Interviewer: What is the target?

Designer: A putative pre-16S rRNA nuclease, or possibly one domain of it, from an unclassified member of candidate division Zixibacteria.

Interviewer: And the site?

Designer: A largely helical surface with adjoining loops and a short strand. All structures and outcomes here are computational predictions, not laboratory measurements.

Interviewer: The target sequence is: MAEKVYLGIDYGERRIGLAKSDPTGLIASAYKTIAVKSLNAALREIAEDIAKWQVAGVVVGYPVAEDGGNFGERCLMVDDFIQRLRKYYQGPVYKIDERFSSAEAEQTLHLFHKKIRQDKGRVDRIAAAIILQRFLDERKDK

The starting nanobody, numbered sequentially along its chain, is: DVQLQESGGGLVQAGGSLRLSCAASGSISGFFMLGWWRQAPGKEREFVARILAGTDIRLADSVKGRFTISIDSAENTLALQMNRLKPEDTAVYYCFATDEGTYWGQGTQVTVSS

A model of the two together, with the target as the first chain:
């Protein structure tokens, strides 16, 4: 039985990046990317992973405006995604500032190999892993 | 697959310094996170340091101000500079690298004598 597995999510309309923590809940790794054909199908796949890993918490990237507000269609889409996820998952959901997570993922890959940077699915699941690792680091700091 | 190999461990007196290196069989650029953990005899593994996204550094409180983590892109290695070593730093040190999974090295022994 996994002790403290957290699932990290980089939500997008076309692709959803997933990351999961190791069994100790300390190290995040990129897990997979869901190509979204329908939101309901994507939610069912996420729900299957939540059950499979006995996920203790879900961590979702949340695009915060530069002035600290929650303005923007992306915030509304993420909120709607979380609300729909609640049909399958009743445990904790954490929102993490992700304003730069996709850019950080691309920048990490940009320095070393062009072919890897063009794998948008890999960028998405690395962004999810960065989001999740930041959450894990913050929990340890508190 | 990816293989990690630590080097630079050894026996050192308290107050001394050591520099650990971790070489990867492939490019370290494929990993979004790189770091070090350690395990002392009879104790659980302990986080030491990591670099996230190439620039975001975190150190355990017990080593802040004494240890420095860095990447040497030219040598394709991850380094851990350990200064002002204490007997409590005695452990096997493991490097790790993470992308779609986590890879661990075999470990290198660091022994700090009083």
């Amino acid at each position: 039985m996994a002790e403290k597995v957290y699932l990290g999510i980089d939500y997008g309309e076309r692709r959803i990046g997933l990351a999961k923590s190791d069994p100790t809940g300390l190290i995040a790794s990129a897990y997979k990317t869901i190509a979204v054909k329908s939101l309901n199908a994507a939610l069912r796949e996420i729900a299957e992973d939540i059950a499979k890993w006995q996920v203790a918490g879900v961590v979702v990237g949340y695009p915060v405006a530069e002035d600290g507000g929650n303005f923007g269609e992306r915030c509304l889409m993420v909120d709607d995604f979380i609300q729909r996820l609640r049909k399958y998952y009743q445990g904790p959901v954490y929102k993490i500032d992700e304003r730069f997570s996709s850019a950080e993922a691309e920048q990490t890959l940009h320095l070393f190999h062009k072919k890897i940077r063009q794998d948008k699915g890999r960028v998405d699941r690395i962004a999810a892993a960065i989001i999740l690792q930041r959450f894990l680091d913050e929990r340890k700091d508190k | 697959d990816v293989q990690l190999q630590e080097s630079g461990g050894g026996l050192v007196q308290a107050g001394g310094s050591l520099r650990l290196s971790c070489a990867a069989s492939g490019s370290i650029s494929g990993f979004f996170m790189l770091g070090w953990w350690r395990q002392a005899p009879g104790k659980e593994r302990e986080f030491v340091a990591r670099i996230l996204a190439g620039t975001d550094i975190r150190l355990a409180d017990s080593v802040k101000g004494r240890f420095t983590i860095s990447i040497d892109s030219a040598e394709n290695t991850l380094a851990l500079q350990m200064n002002r070593l204490k007997p409590e730093d005695t452990a096997v040190y493991y490097c790790f690298a993470t992308d779609e999974g986590t890879y661990w090295g075999q470990g290198t022994q660091v022994t700090v004598s009083s």

What comes of replacing S with L at position 29, in CDR1, and G with N at position 101, in CDR3?

Designer: That variant is superior by the score and becomes the incumbent. The binder's S29 lies against target F112, whereas L29 meets target L111, a plausible hydrophobic pairing. Position 101 only grazes the target either way. The replacements come together, so neither can take the credit.

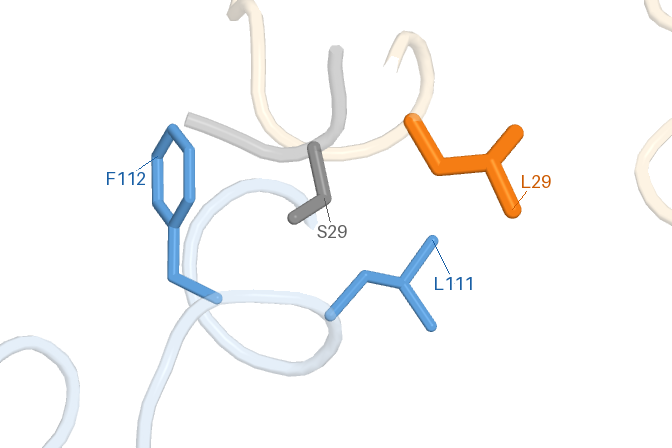
S to L at position 29 near target L111 and F112, with the old side chain gray, the new one orange and target residues blue. Dashes in these pictures mark polar contacts in a single prediction; the description keeps to bonds found in a majority of the models.

Interviewer: What about L to F at position 29?

Designer: The score is about level, so the leucine stays. The ring reaches target F112 as well as L111, but the added contact brings no evident advantage.

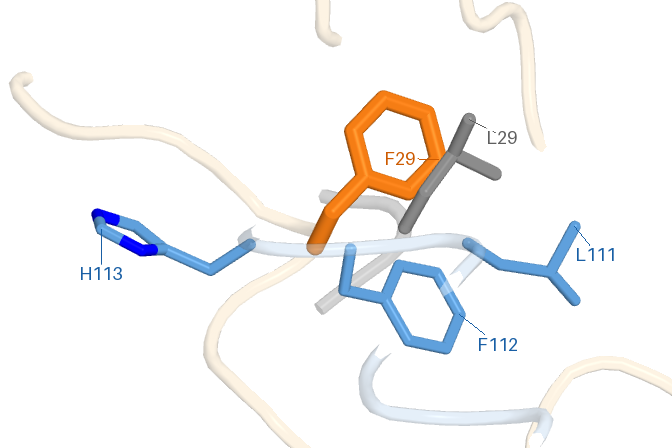
L to F at position 29, with target L111, F112 and H113.

Interviewer: And R to M at position 50, in CDR2?

Designer: It is far inferior by the score. The binder's R50 forms a salt bridge with target D137, while the methionine variant has no reliable placement on the target. Methionine is long but uncharged, so I infer that the charge pair helps anchor the nanobody.

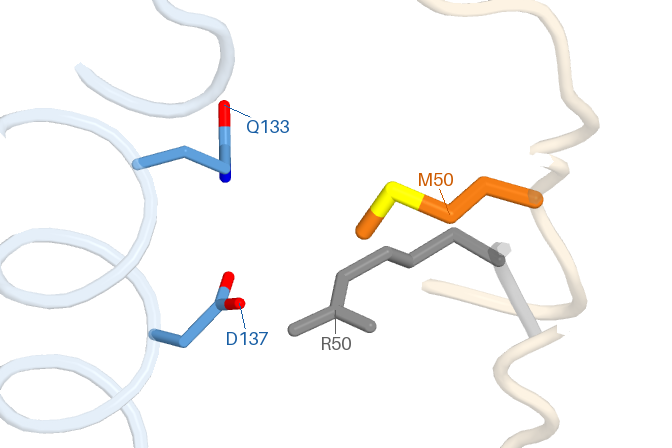
R to M at position 50, with target Q133 and D137.

Interviewer: Take F to M at position 32 with M to H at position 33, both in CDR1.

Designer: By the score, the pair is greatly inferior. The incumbent's F32 rests on target T108, I126 and A129, and its M33 on Q133. The variant's position is uncertain. Losing a ring from a mostly hydrophobic patch could be responsible, as could the more polar histidine.

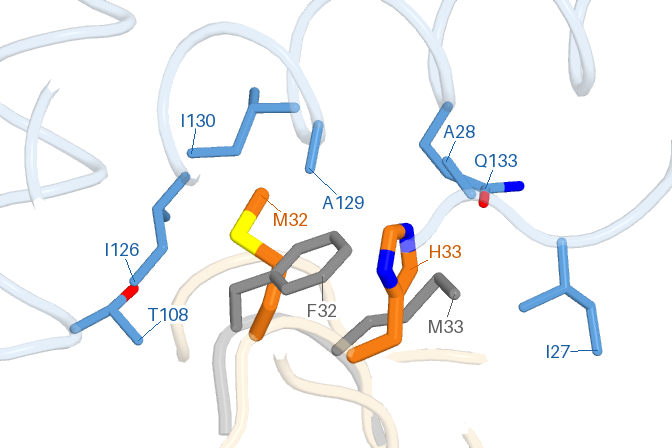
F to M at position 32 and M to H at position 33, overlaid on the earlier pose, with target residues including I126, A129 and Q133.

Interviewer: How does T to V at position 102, in CDR3, fare?

Designer: Valine is superior by the score and is carried forward. The threonine only brushes target I27 and S29, whereas valine sits against I27. Exchanging a hydroxyl for a methyl keeps the shape and probably suits that nonpolar neighbor.

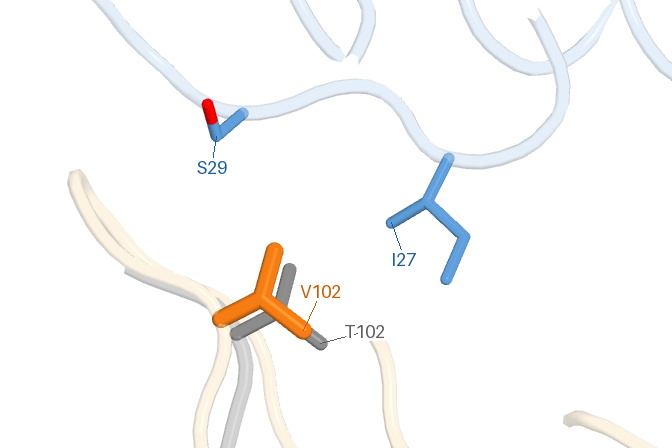
T to V at position 102, with target I27 and S29.

Interviewer: Suppose we combine S to P at position 27, in CDR1, with T to K at position 98 and E to Y at position 100, in CDR3.

Designer: The result is far inferior by the score. The incumbent's S27 has no consistent contact, its T98 touches target S29, and its E100 pairs with target R122 and R125. No dependable pose emerges for the variant. Removing an acid and adding a base near those arginines may be unfavorable, though the proline could also contribute.

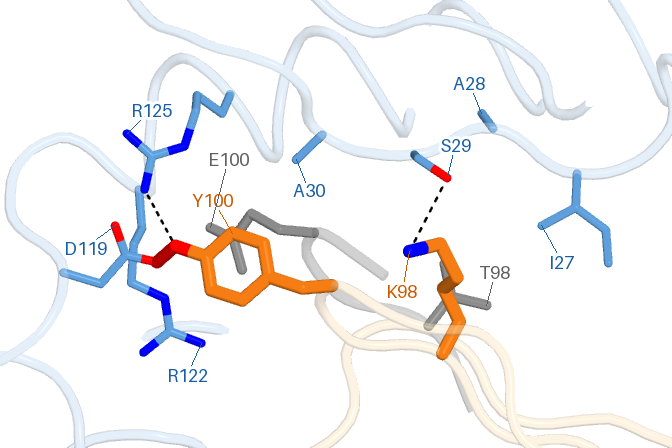
E to Y at position 100 and T to K at position 98, with target residues including S29, R122 and R125.

Interviewer: What about G to M at position 30, in CDR1, with L to D at position 52, in CDR2?

Designer: This variant is inferior by the score, and by a wide margin. Binder position 30 makes only glancing contacts before and after. The binder's L52 lies against target I130, Q133 and R134, but aspartate scarcely reaches I130. The nanobody shifts, gaining contacts elsewhere but breaking the salt bridges from its D56 to target R134 and its R58 to target D141. A short, charged side chain may fit poorly there, although the methionine's part is unresolved.

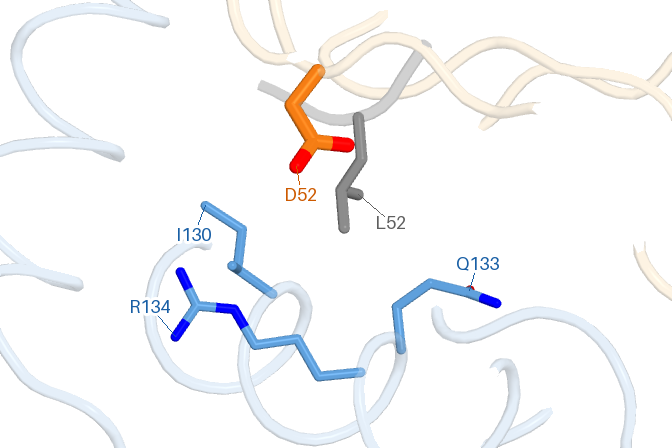
L to D at position 52, with target I130, Q133 and R134.

Interviewer: And L to F at position 29, now with V102 present?

Designer: The score hardly moves, and the incumbent stands. Its L29 now just skims target T108 and F112. Phenylalanine contacts target L111, while the binder's L52 loses target R134, perhaps an even trade.

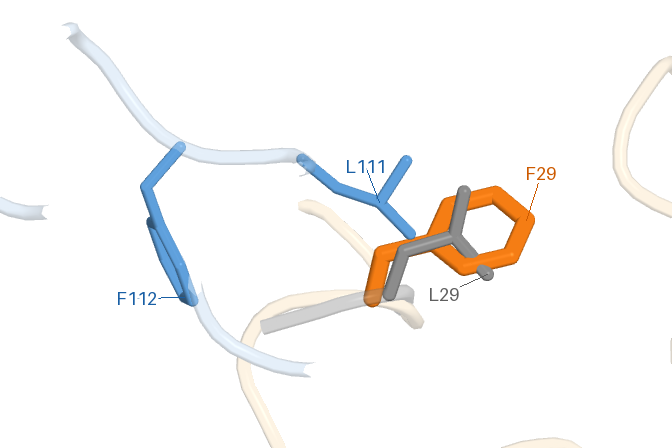
L to F at position 29, with target L111 and F112.

Interviewer: Consider F to L at position 32, D to G at position 56, in CDR2, and T to D at position 98.

Designer: Together they are much inferior by the score. In the incumbent, F32 covers target S29, I126 and A129, D56 pairs with target R134, and T98 meets target S29. The variant cannot be placed with confidence. It gives up both a ring and a salt bridge and introduces a charge elsewhere, so the cause is ambiguous.

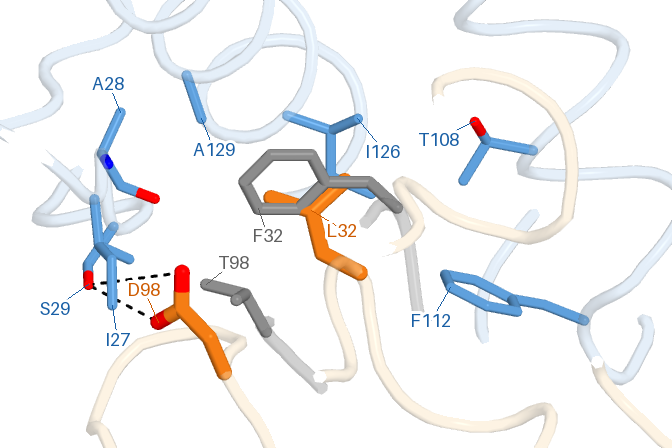
F to L at position 32 and T to D at position 98, with target residues including S29, I126 and A129.

Interviewer: What happens with G to P at position 30, R to Y at position 50 and L to F at position 52?

Designer: The score rates it far inferior, and its pose is unreliable. Tyrosine cannot reproduce the binder's salt bridge from R50 to target D137, which fits the methionine result. Phenylalanine might also crowd the leucine's place by target I130, and proline restricts a flexible glycine position near target F112.

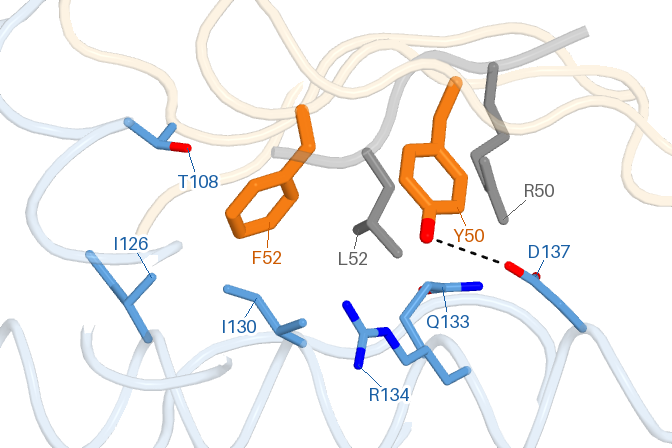
L to F at position 52 and R to Y at position 50, with target residues including I130, Q133 and D137.

Interviewer: How about L to I at position 29 with L to R at position 52?

Designer: That is also far inferior by the score, with no trustworthy pose. The binder's L29 has only light contacts to lose, whereas its L52 nestles against target I130, Q133 and R134. I suspect arginine is unwelcome beside target R134, but that replacement is not isolated.

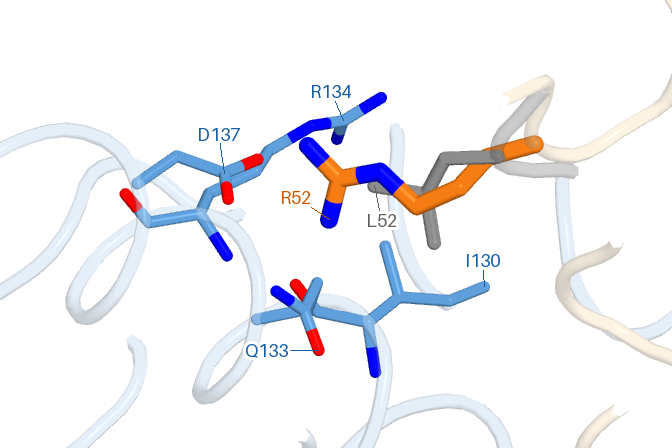
L to R at position 52, overlaid on the earlier pose, with target I130, Q133, R134 and D137.

Interviewer: And G to D at position 30 alone?

Designer: It roughly ties by the score, so glycine remains. Aspartate contacts target F112, which glycine only grazes, but forms no salt bridge. Meanwhile the binder's L52 loses target R134 and its A53 loses target E104.

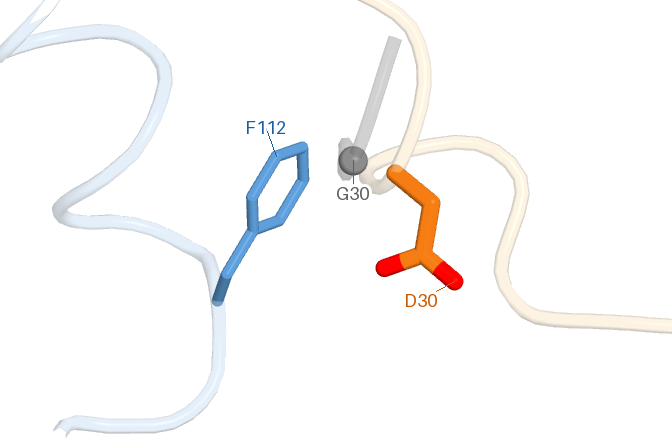
G to D at position 30, with target F112.

Interviewer: Take M to L at position 33, R to K at position 58, in CDR2, and E to Y at position 100.

Designer: By the score, this is far inferior. The binder's L33 keeps target Q133, and its K58 keeps D137 and the salt bridge to D141. Tyrosine lies against target A30, Y31, R122 and R125 and hydrogen-bonds to R125, but both of the glutamate's salt bridges vanish. So does the one from the binder's D99 to target R122. Lost charge pairing is the likeliest explanation.

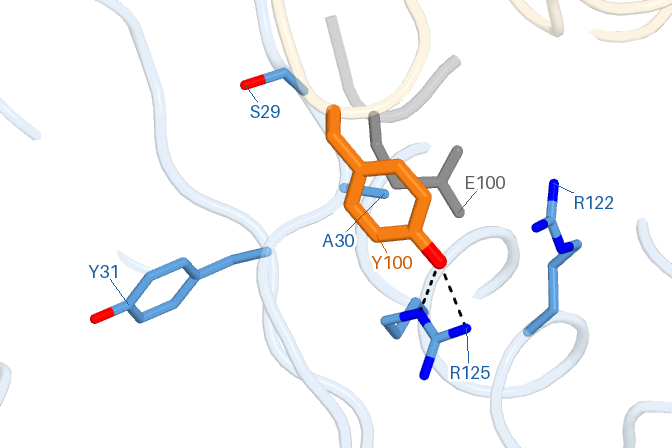
E to Y at position 100, with target S29, A30, Y31, R122 and R125.

Interviewer: What about L to F at position 29, G to D at position 30 and G to Y at position 54, in CDR2?

Designer: The combination is superior by the score and becomes the incumbent. The binder's F29 rests on target F112 and makes a backbone hydrogen bond with K114. Its D30 hydrogen-bonds to target H113 and forms a salt bridge with K115. Its Y54 lies against target L109, F112 and H113, where glycine has no lasting contact. Its A53 also trades target E104 for A105 and T108. The replacements at 29 and 30 are each neutral alone, so tyrosine may help them engage this loop, but no variant tests it separately.

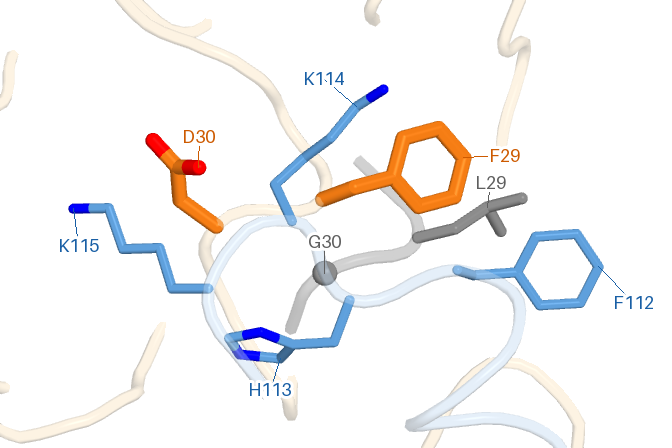
L to F at position 29 and G to D at position 30, with target F112, H113, K114 and K115.

Interviewer: And F to D at position 29, Y to G at position 54 and N to S at position 101?

Designer: That variant is greatly inferior by the score. The binder's D29 still touches target F112 but lacks the backbone bond to K114. Its G54 loses most of the tyrosine's contacts, and its unchanged D30 parts from target K115. Position 101 stays marginal. The two rings plausibly support the loop contacts together.

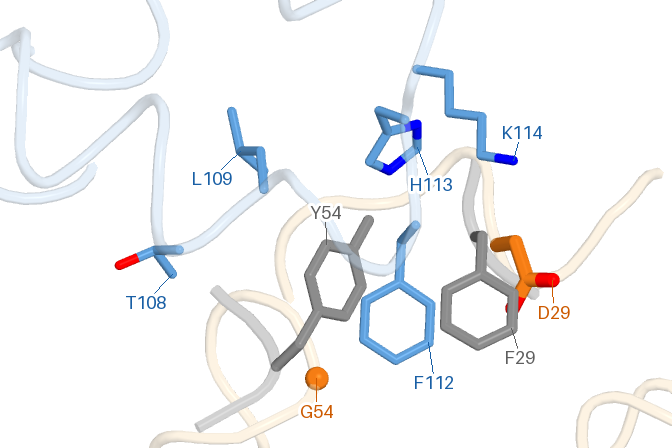
F to D at position 29 and Y to G at position 54, with target residues including L109, F112, H113 and K114.

Interviewer: Which design is best overall?

Designer: The incumbent, carrying F29, D30, Y54, N101 and V102. It is far superior to the start by the score, and its predicted interface is confident. Its sequence is: DVQLQESGGGLVQAGGSLRLSCAASGSIFDFFMLGWWRQAPGKEREFVARILAYTDIRLADSVKGRFTISIDSAENTLALQMNRLKPEDTAVYYCFATDENVYWGQGTQVTVSS

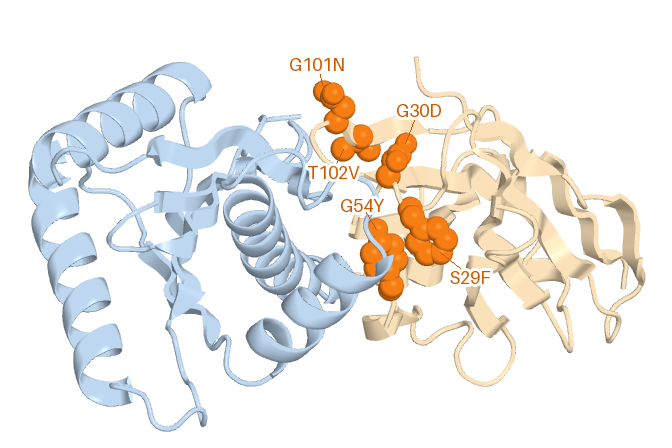
The final complex, with the target pale blue, the binder pale orange and side chains that differ from the start as orange spheres.

Interviewer: What does this target want from a binder?

Designer: The predictions favor matched charges around hydrophobic contacts. On the binder, that means R50 and R58 facing target D137 and D141, with acidic D99 and E100 facing target R122 and R125. It means nonpolar F32 against target I126 and A129, L52 against I130, and V102 against I27. At the target loop from F112 to K115, rings at binder positions 29 and 54 and an acid at 30 are favored as a set.

The clearest thing to avoid is losing the binder's R50. Variants that remove its F32 or E100, or put a charge or ring at position 52, also fare poorly in the predictions, though always alongside other replacements.